Interviewer: The target is a DUF4912 domain-containing protein from Paenibacillus.

Target sequence: MRSIPTSGFELPDRYEKDLLHLMVRDAHTLFVYWEVGNRKRWLCSQHFECDWGVLPKVLRVYDVTGVYFNGNNAHRHFDIETTPEADRWYIHGVSADTVWTVDFGVYTIRRQFVPLLRSGAVHTPRDSAAPWGAPLQPTVPEAQEPGKTPARIRPYDFENFSAYHSWMK

Starting binder: SSSFDEEQVRILVFFFRLWLEEGEISKEELRRFKRMLKMFKARSKDPEIREDIQEVIDEIDEALAQ

Here is the predicted structure of the unmutated complex.
């Protein structure tokens, strides 16, 4: 195919980068935006022998309050299946005063979650001020630093990696 | 823990490939993962998985030779 003679029609670079931005909308709502790079899309299609558009897209939402998240040590998580074409999502029903991290990924045919992108951590605000007469000290924020660019997803971060750890010895 | 599962191996090989392309990995970690990959290859019966594993092993060997 010959090159397209275009002015202003250069290929957009929005699919050249991998990113997942997680933001707090309020004490019980998060917003996430993501882009999956063409290389990662291609590798998924080749490796799982399934077109990228067909693979189920999933957000996995982790409560990482008080831990340095390593892919497997969240207190709890839940999954949201998005529409295949989605690149943004509102996540409702999250707890106030909690530190959250999100993975974007796919399900395999056998419903195994495969994380592809990881957000930074964010901290939802407290829902309310303490009522008058409450004797308790104010809540101190958890230790994990919100808002930083996340570490890359590594094999150690795969939820079933521990089953194979002894094979590395 | 579970026995050998080729889907889990396929997923882990996928992550190794991504990690090798995008991350800085110590030579010690490369050697550890090579040992794991050799164990996966020895147990895998799927020729395509075996070939994918060998390609990653070869890439690790190239990285170790630097």
């Amino acid at each position: 195919m010959r090159s397209i003679p275009t002015s202003g029609f250069e290929l957009p670079d929005r699919y050249e980068k991998d990113l997942l931005h997680l933001m707090v909308r309020d004490a019980h709502t998060l917003f996430v935006y993501w882009e999956v790079g063409n290389r990662k899309r291609w590798l998924c299609s080749q490796h799982f022998e399934c077109d990228w558009g067909v693979l189920p897209k999933v957000l996995r939402v982790y409560d990482v309050t008080g831990v340095y998240f390593n892919g497997n040590n969240a207190h709890r998580h839940f999954d949201i299946e998005t529409t295949p074409e989605a690149d943004r999502w509102y996540i409702h029903g999250v707890s106030a005063d909690t530190v959250w991290t999100v993975d974007f990924g796919v399900y395999t045919i056998r419903r195994q979650f495969v994380p592809l992108l990881r957000s930074g951590a964010v901290h939802t605000p407290r829902d309310s001020a303490a009522p008058w007469g409450a004797p308790l000290q104010p809540t101190v924020p958890e230790a994990q630093e919100p808002g930083k660019t996340p570490a890359r997803i590594r094999p150690y971060d795969f939820e079933n990696f521990s089953a194979y750890h002894s094979w590395m010895k | 823990s579970s026995s050998f599962d080729e889907e889990q191996v396929r997923i882990l090989v996928f992550f190794f490939r991504l990690w090798l392309e995008e991350g800085e990995i110590s030579k010690e970690e490369l050697r550890r993962f090579k040992r794991m990959l050799k164990m996966f290859k020895a147990r895998s019966k799927d020729p395509e998985i075996r070939e994918d594993i060998q390609e990653v092993i070869d890439e690790i060997d190239e990285a170790l030779a630097q």

Designer: All structures and binding effects here are computed predictions, not experimental measurements.

Interviewer: Do alanine in place of the binder's Ser3, asparagine in place of Leu18 and isoleucine in place of Glu22 leave predicted binding unchanged?

Designer: No, it goes down, and the starting design remains the lead. There, Leu18 rests against target Lys40, and Glu22 makes a backbone hydrogen bond to target Arg152. The variant has no reliable modelled placement, so its contacts can't explain the loss.

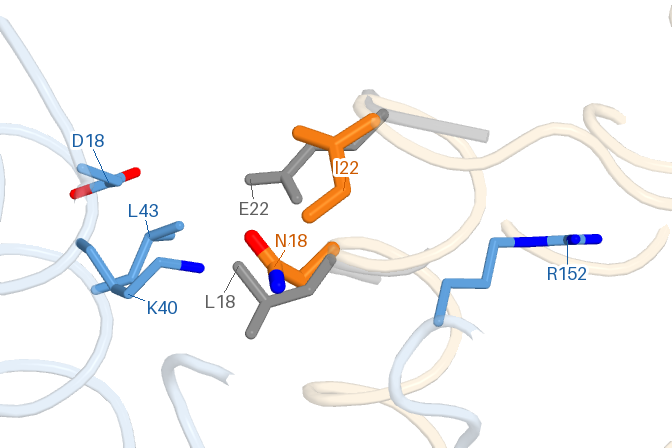
Isoleucine in place of Glu22 and asparagine in place of Leu18 near target Asp18, Lys40, Leu43 and Arg152, with old side chains gray, new ones orange and target residues blue. The close-ups each come from a single predicted structure, whose polar contacts are dashed; the text follows the consensus of the predictions, so the two can differ.

Interviewer: With glutamine in place of Phe15, is the predicted binder stronger or weaker than the current lead?

Designer: Stronger, and the change is carried forward. Phe15, on the first helix, lies against target Val114, Pro115, Ile153, Pro155 and Phe158; glutamine keeps only Phe158. The binder's Met39 and Arg43 gain contact with target Met168. Perhaps a slimmer side chain lets the binder settle differently, but the contacts don't clearly explain the gain.

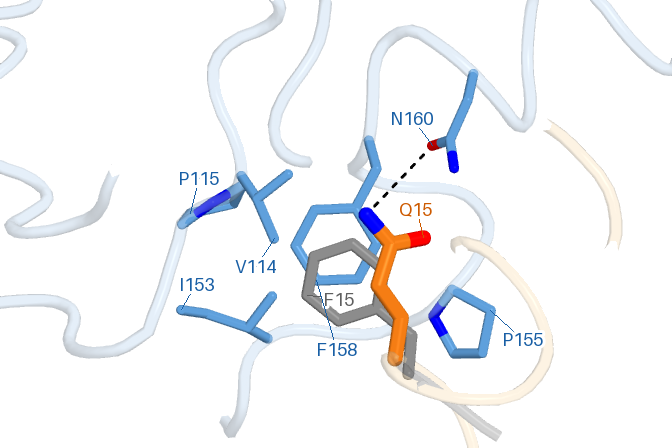
Glutamine in place of Phe15, with target Val114, Pro115, Ile153, Pro155 and Phe158.

Interviewer: How would you classify predicted binding with tyrosine in place of Leu12, glutamine in place of Glu21 and lysine in place of Glu29?

Designer: Greatly decreased. In the lead, Leu12 touches target Asn160 and Phe161, while Glu21 and Glu29 form salt bridges with target Arg39 and Arg154. Removing both acids may cost that attraction, but the variant finds no convincing position and no change can be singled out.

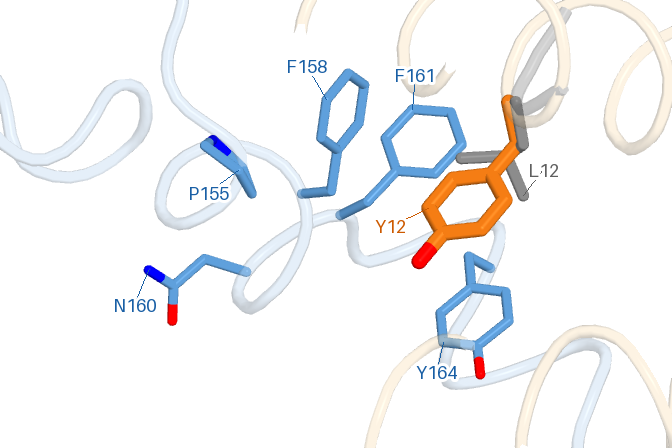
Tyrosine in place of Leu12, with target Phe158, Asn160, Phe161 and Tyr164.

Interviewer: Does glutamine in place of Leu18 improve the modelled fit?

Designer: No, predicted binding is about the same, so leucine stays. This first-helix position trades nonpolar contact with target Leu43 for a hydrogen bond to target Lys40, and the binder's Glu7 gains one to target Thr108. The gains and loss may roughly cancel.

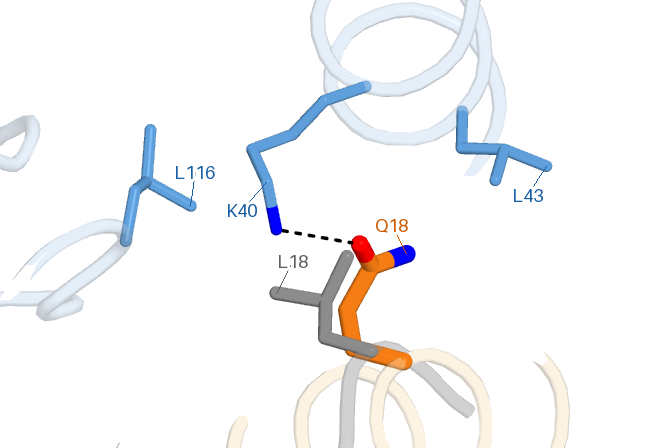
Glutamine in place of Leu18, with target Lys40, Leu43 and Leu116.

Interviewer: Histidine in place of Arg17 and serine in place of Glu48: keep or toss?

Designer: Keep both; predicted binding improves. Arg17 has no lasting target contact, whereas histidine there lies against target His47, plausibly a good match between rings. Position 48, on the third helix, makes no steady contact either way. The binder's Glu7 also gains hydrogen bonds to target Thr108 and Gln112. The credit belongs to the pair.

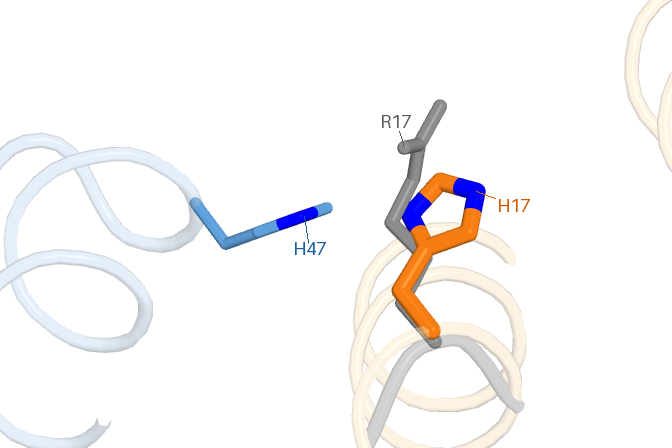
Histidine in place of Arg17, with target His47.

Interviewer: Is predicted binding unchanged with glycine in place of Ser3, glutamine in place of Leu18 and lysine in place of Phe33?

Designer: No, it drops sharply. Position 3 stays out of contact, and Gln18 hydrogen-bonds to target Lys40. On the second helix, Phe33's contacts with target Pro155 and Tyr156 give way to lysine touching target Phe158 and pairing with Glu159. The binder shifts, and the new polar contacts don't tell us why it fares so badly.

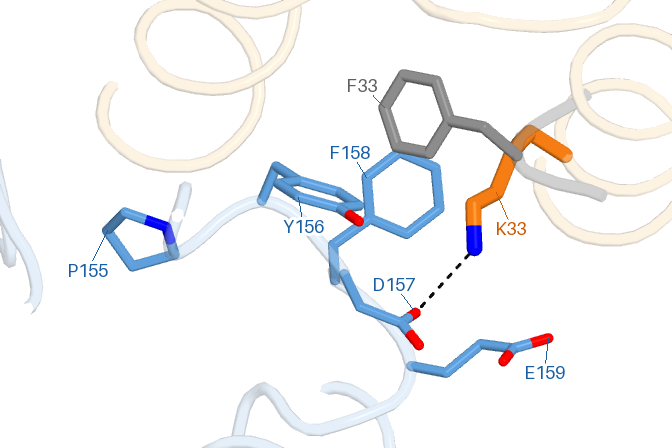
Lysine in place of Phe33, with target Pro155, Tyr156, Phe158 and Glu159.

Interviewer: Do glutamine in place of Leu18, glutamate in place of Gly23 and isoleucine in place of Met36 predict a stronger or weaker binder?

Designer: A weaker one. Gln18 again bonds to target Lys40, and Glu23, in a loop, adds a salt bridge to target Arg154. But Met36 rests on target Tyr156, whereas isoleucine only grazes target Tyr164. The binder's Phe33 loses Tyr156 too, and its Asp5 loses a salt bridge to target Arg110. Those losses may outweigh the additions.

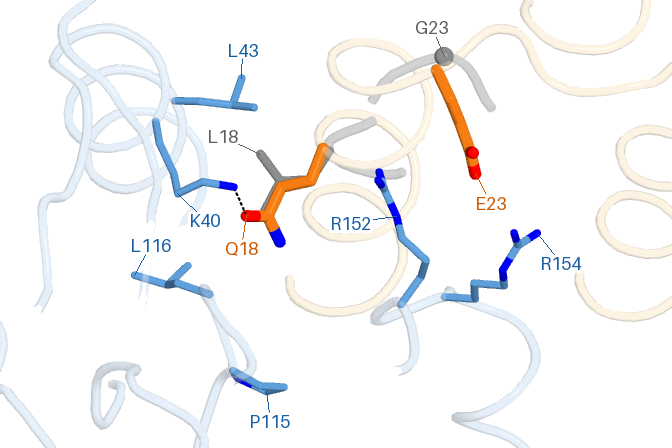
Glutamine in place of Leu18 and glutamate in place of Gly23, with target Lys40, Leu43, Arg152 and Arg154.

Interviewer: How would you classify the predicted effect of glutamine in place of Leu18 alone, on the current lead?

Designer: Decreased binding. Glutamine bonds to target Lys40 and touches Leu116, but the binder moves, breaking links from its Asp5 to target Arg110 and its Glu7 to target Gln112. The same change is neutral on the earlier lead, so its cost seems to depend on the rest of the binder.

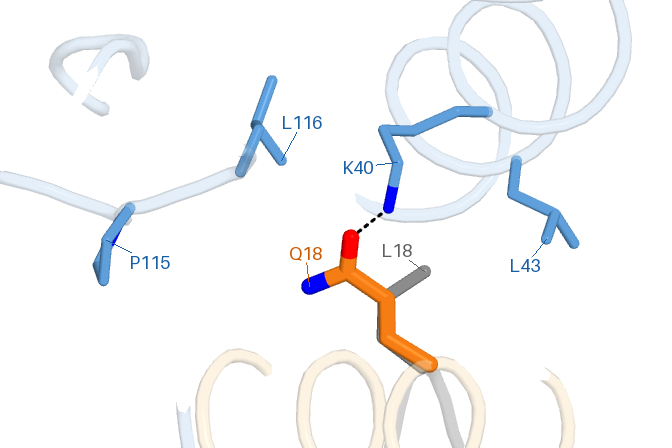
Glutamine in place of Leu18, with target Lys40, Leu43, Pro115 and Leu116.

Interviewer: Do methionine in place of Phe4, tyrosine in place of Leu18 and aspartate in place of Glu24 improve the modelled fit?

Designer: No, predicted binding is much worse. Tyrosine keeps contact with target Lys40 and adds a hydrogen bond to the backbone of target Leu116. Position 4 loses a faint touch on target Phe161, and position 24 loses its backbone hydrogen bond to target Arg152. These modest differences don't account for so large a drop.

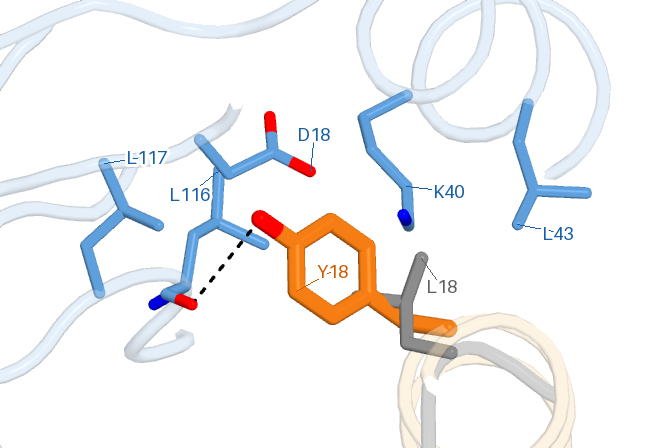
Tyrosine in place of Leu18, with target Lys40, Leu43 and Leu116.

Interviewer: Valine in place of Ile11, tyrosine in place of Phe14 and aspartate in place of Glu24: keep or toss?

Designer: Toss; predicted binding worsens. Phe14 fills a largely nonpolar pocket of target Leu43, Cys44, His47, Phe48, Val114 and Leu116. Tyrosine keeps those contacts and bonds to the backbone of target Lys40. The shorter valine loses target Thr108 and Phe161, and Asp24 again lacks the bond to target Arg152. Any of the changes could be responsible.

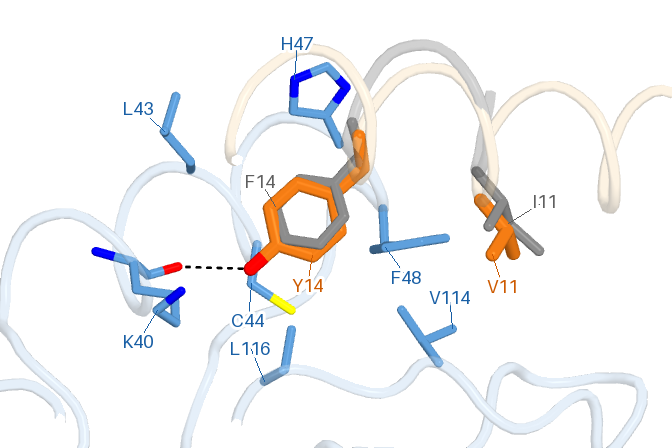
Tyrosine in place of Phe14 and valine in place of Ile11, with target Lys40, Leu43, His47, Phe48, Val114 and Leu116.

Interviewer: Do arginine in place of Phe4, methionine in place of Phe14 and phenylalanine in place of Arg43 leave predicted binding unchanged?

Designer: No, it falls steeply, and no dependable complex emerges. In the lead, Phe4 brushes target Phe161 and Arg43 lies against target Trp167. Flexible methionine may fill Phe14's pocket less well than a ring, though this variant doesn't isolate that.

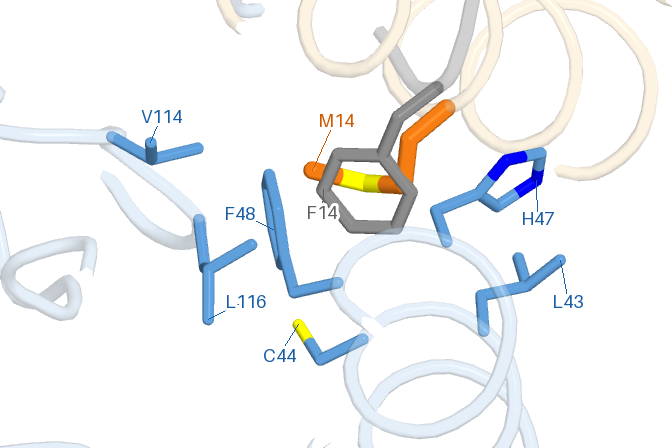
Methionine in place of Phe14, with target Leu43, Cys44, His47, Phe48, Val114 and Leu116.

Interviewer: With glutamate in place of Gly23, lysine in place of Phe33 and asparagine in place of Asp52, is the predicted binder stronger or weaker?

Designer: Much stronger, and this becomes the current lead. Glu23 forms salt bridges with target Arg152 and Arg154, which glycine cannot. Lys33 gives up target Pro155 and Tyr156, while Asn52 brings the third helix against target His47. The binder shifts, and its Arg10 pairs with target Glu49. Glu23 and Lys33 each appear in earlier losing variants, so the combination probably matters.

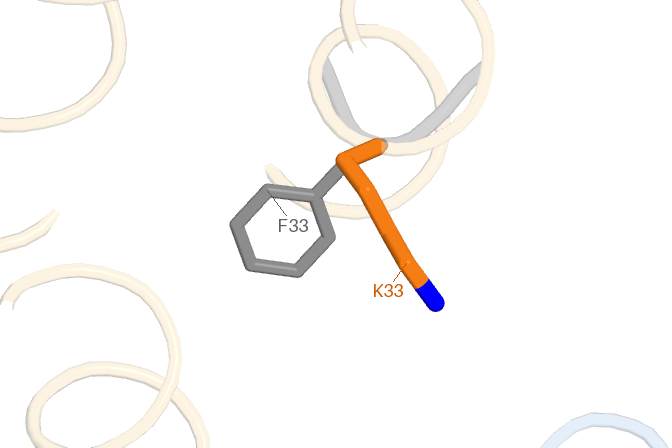
Lysine in place of Phe33, with the old binder laid onto the new pose and no target residue close enough to draw.

Interviewer: How would you classify predicted binding with methionine in place of Phe14, aspartate in place of Glu21 and valine in place of Asn52?

Designer: Greatly decreased, with no trustworthy placement. The changes alter the pocket ring, the salt bridge partner of target Arg39 and a contact with target His47. Both Met14 variants fare this way, which suggests the ring matters, although each carries other changes.

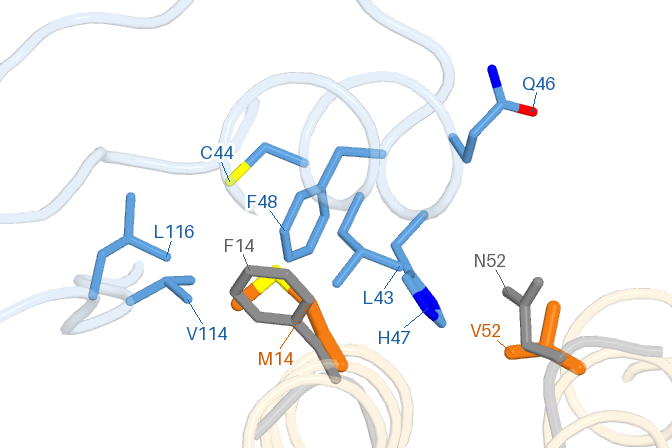
Methionine in place of Phe14 and valine in place of Asn52, with target Leu43, His47, Phe48, Val114 and Leu116.

Interviewer: Do isoleucine in place of Phe4 and leucine in place of Glu23 improve the modelled fit?

Designer: No, predicted binding is about level, and the lead stands. Position 4 loses target Trp167, and Leu23 touches target Arg152 without either salt bridge. The binder's Met36, Met39 and Phe40 gain contacts with target Phe158, Tyr164 and Phe161, respectively, which may compensate. Glu23's charge therefore looks replaceable.

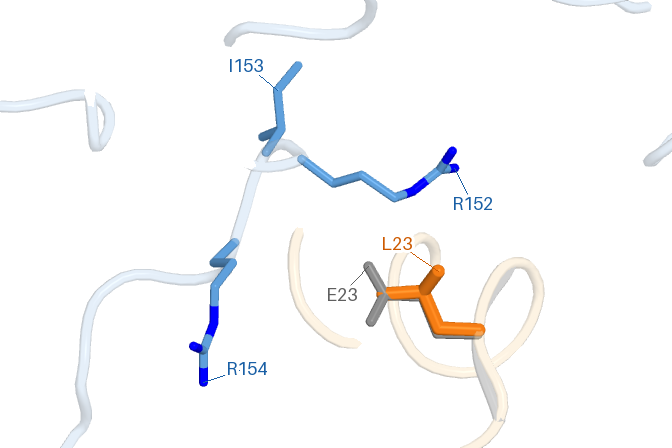
Leucine in place of Glu23, with target Arg152, Ile153 and Arg154.

Interviewer: Glutamine in place of Leu12, alanine in place of Trp19 and histidine in place of Ile25: keep or toss?

Designer: Keep all three; predicted binding improves. Position 12 moves from target Tyr156 to Phe158, alanine gives up tryptophan's contact with target Pro155, and position 25 stays out of contact. The binder's Glu7 gains a salt bridge to target Arg110. Less bulk may let the first helix sit better, but that is an inference.

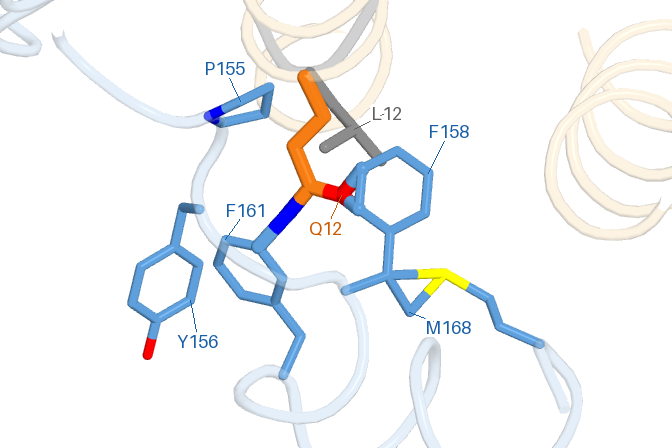
Glutamine in place of Leu12, with target Pro155, Tyr156, Phe158 and Phe161.

Interviewer: Is predicted binding unchanged with leucine in place of Glu7, methionine in place of Ile11 and glutamine in place of Met39?

Designer: No, it goes down. Leucine retains Glu7's neighbours but cannot hydrogen-bond to target Thr108 or pair with target Arg110. Met11 exchanges target Thr108 for Gln112, and Gln39 loses methionine's contact with target Trp167. Both polar and nonpolar losses may contribute.

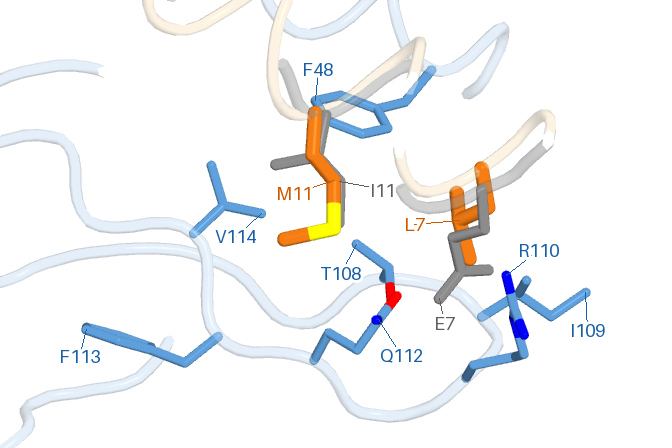
Methionine in place of Ile11 and leucine in place of Glu7, with target Phe48, Thr108, Arg110, Gln112 and Val114.

Interviewer: Which design comes out best overall?

Designer: The lead carrying Gln12, Gln15, His17, Ala19, Glu23, His25, Lys33, Ser48 and Asn52. It is predicted to bind far better than the start, with a confidently modelled interface.

Its sequence: SSSFDEEQVRIQVFQFHLALEEEEHSKEELRRKKRMLKMFKARSKDPSIRENIQEVIDEIDEALAQ

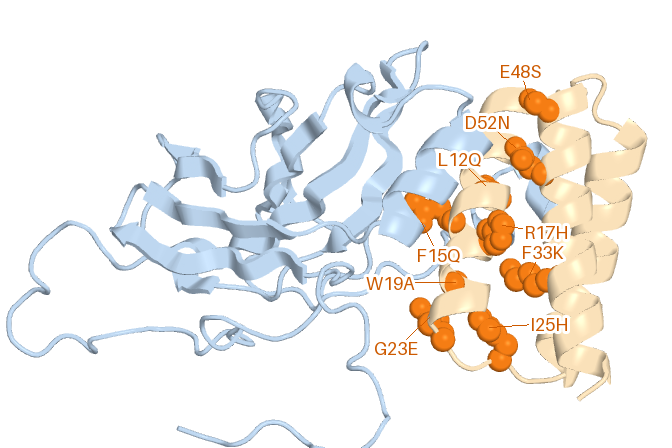
The whole final complex, with the target pale blue, the binder pale orange and side chains that differ from the start as orange spheres.

Interviewer: What does this target want from a binder?

Designer: The predictions favor a nonpolar centre on the binder's first helix: Phe14 in the pocket around target Phe48 and Leu116, Ile11 against target Val114, and Leu18 against target Lys40 and Leu43. On the second helix, they favor nonpolar Met36, Met39 and Phe40 along target Phe158, Tyr164 and Trp167.

Around that, they favor matched charges: binder Glu7 with target Arg110, binder Glu21 with target Arg39, and binder Arg10 with target Glu49. The binder's His17 and Asn52 suit target His47. Near target Pro155, large aromatics appear unnecessary. Glutamine is preferred at binder position 15, where it finally hydrogen-bonds to the backbone of target Pro115, and the best design drops Trp19 and Phe33.

Variants that replace Phe14 or Ile11, alter Glu7 or Glu21, or shorten Glu24 all fare worse, though always alongside other changes. The predictions also discourage trading Leu18 for a polar side chain, since the added hydrogen bond never brings a modelled gain.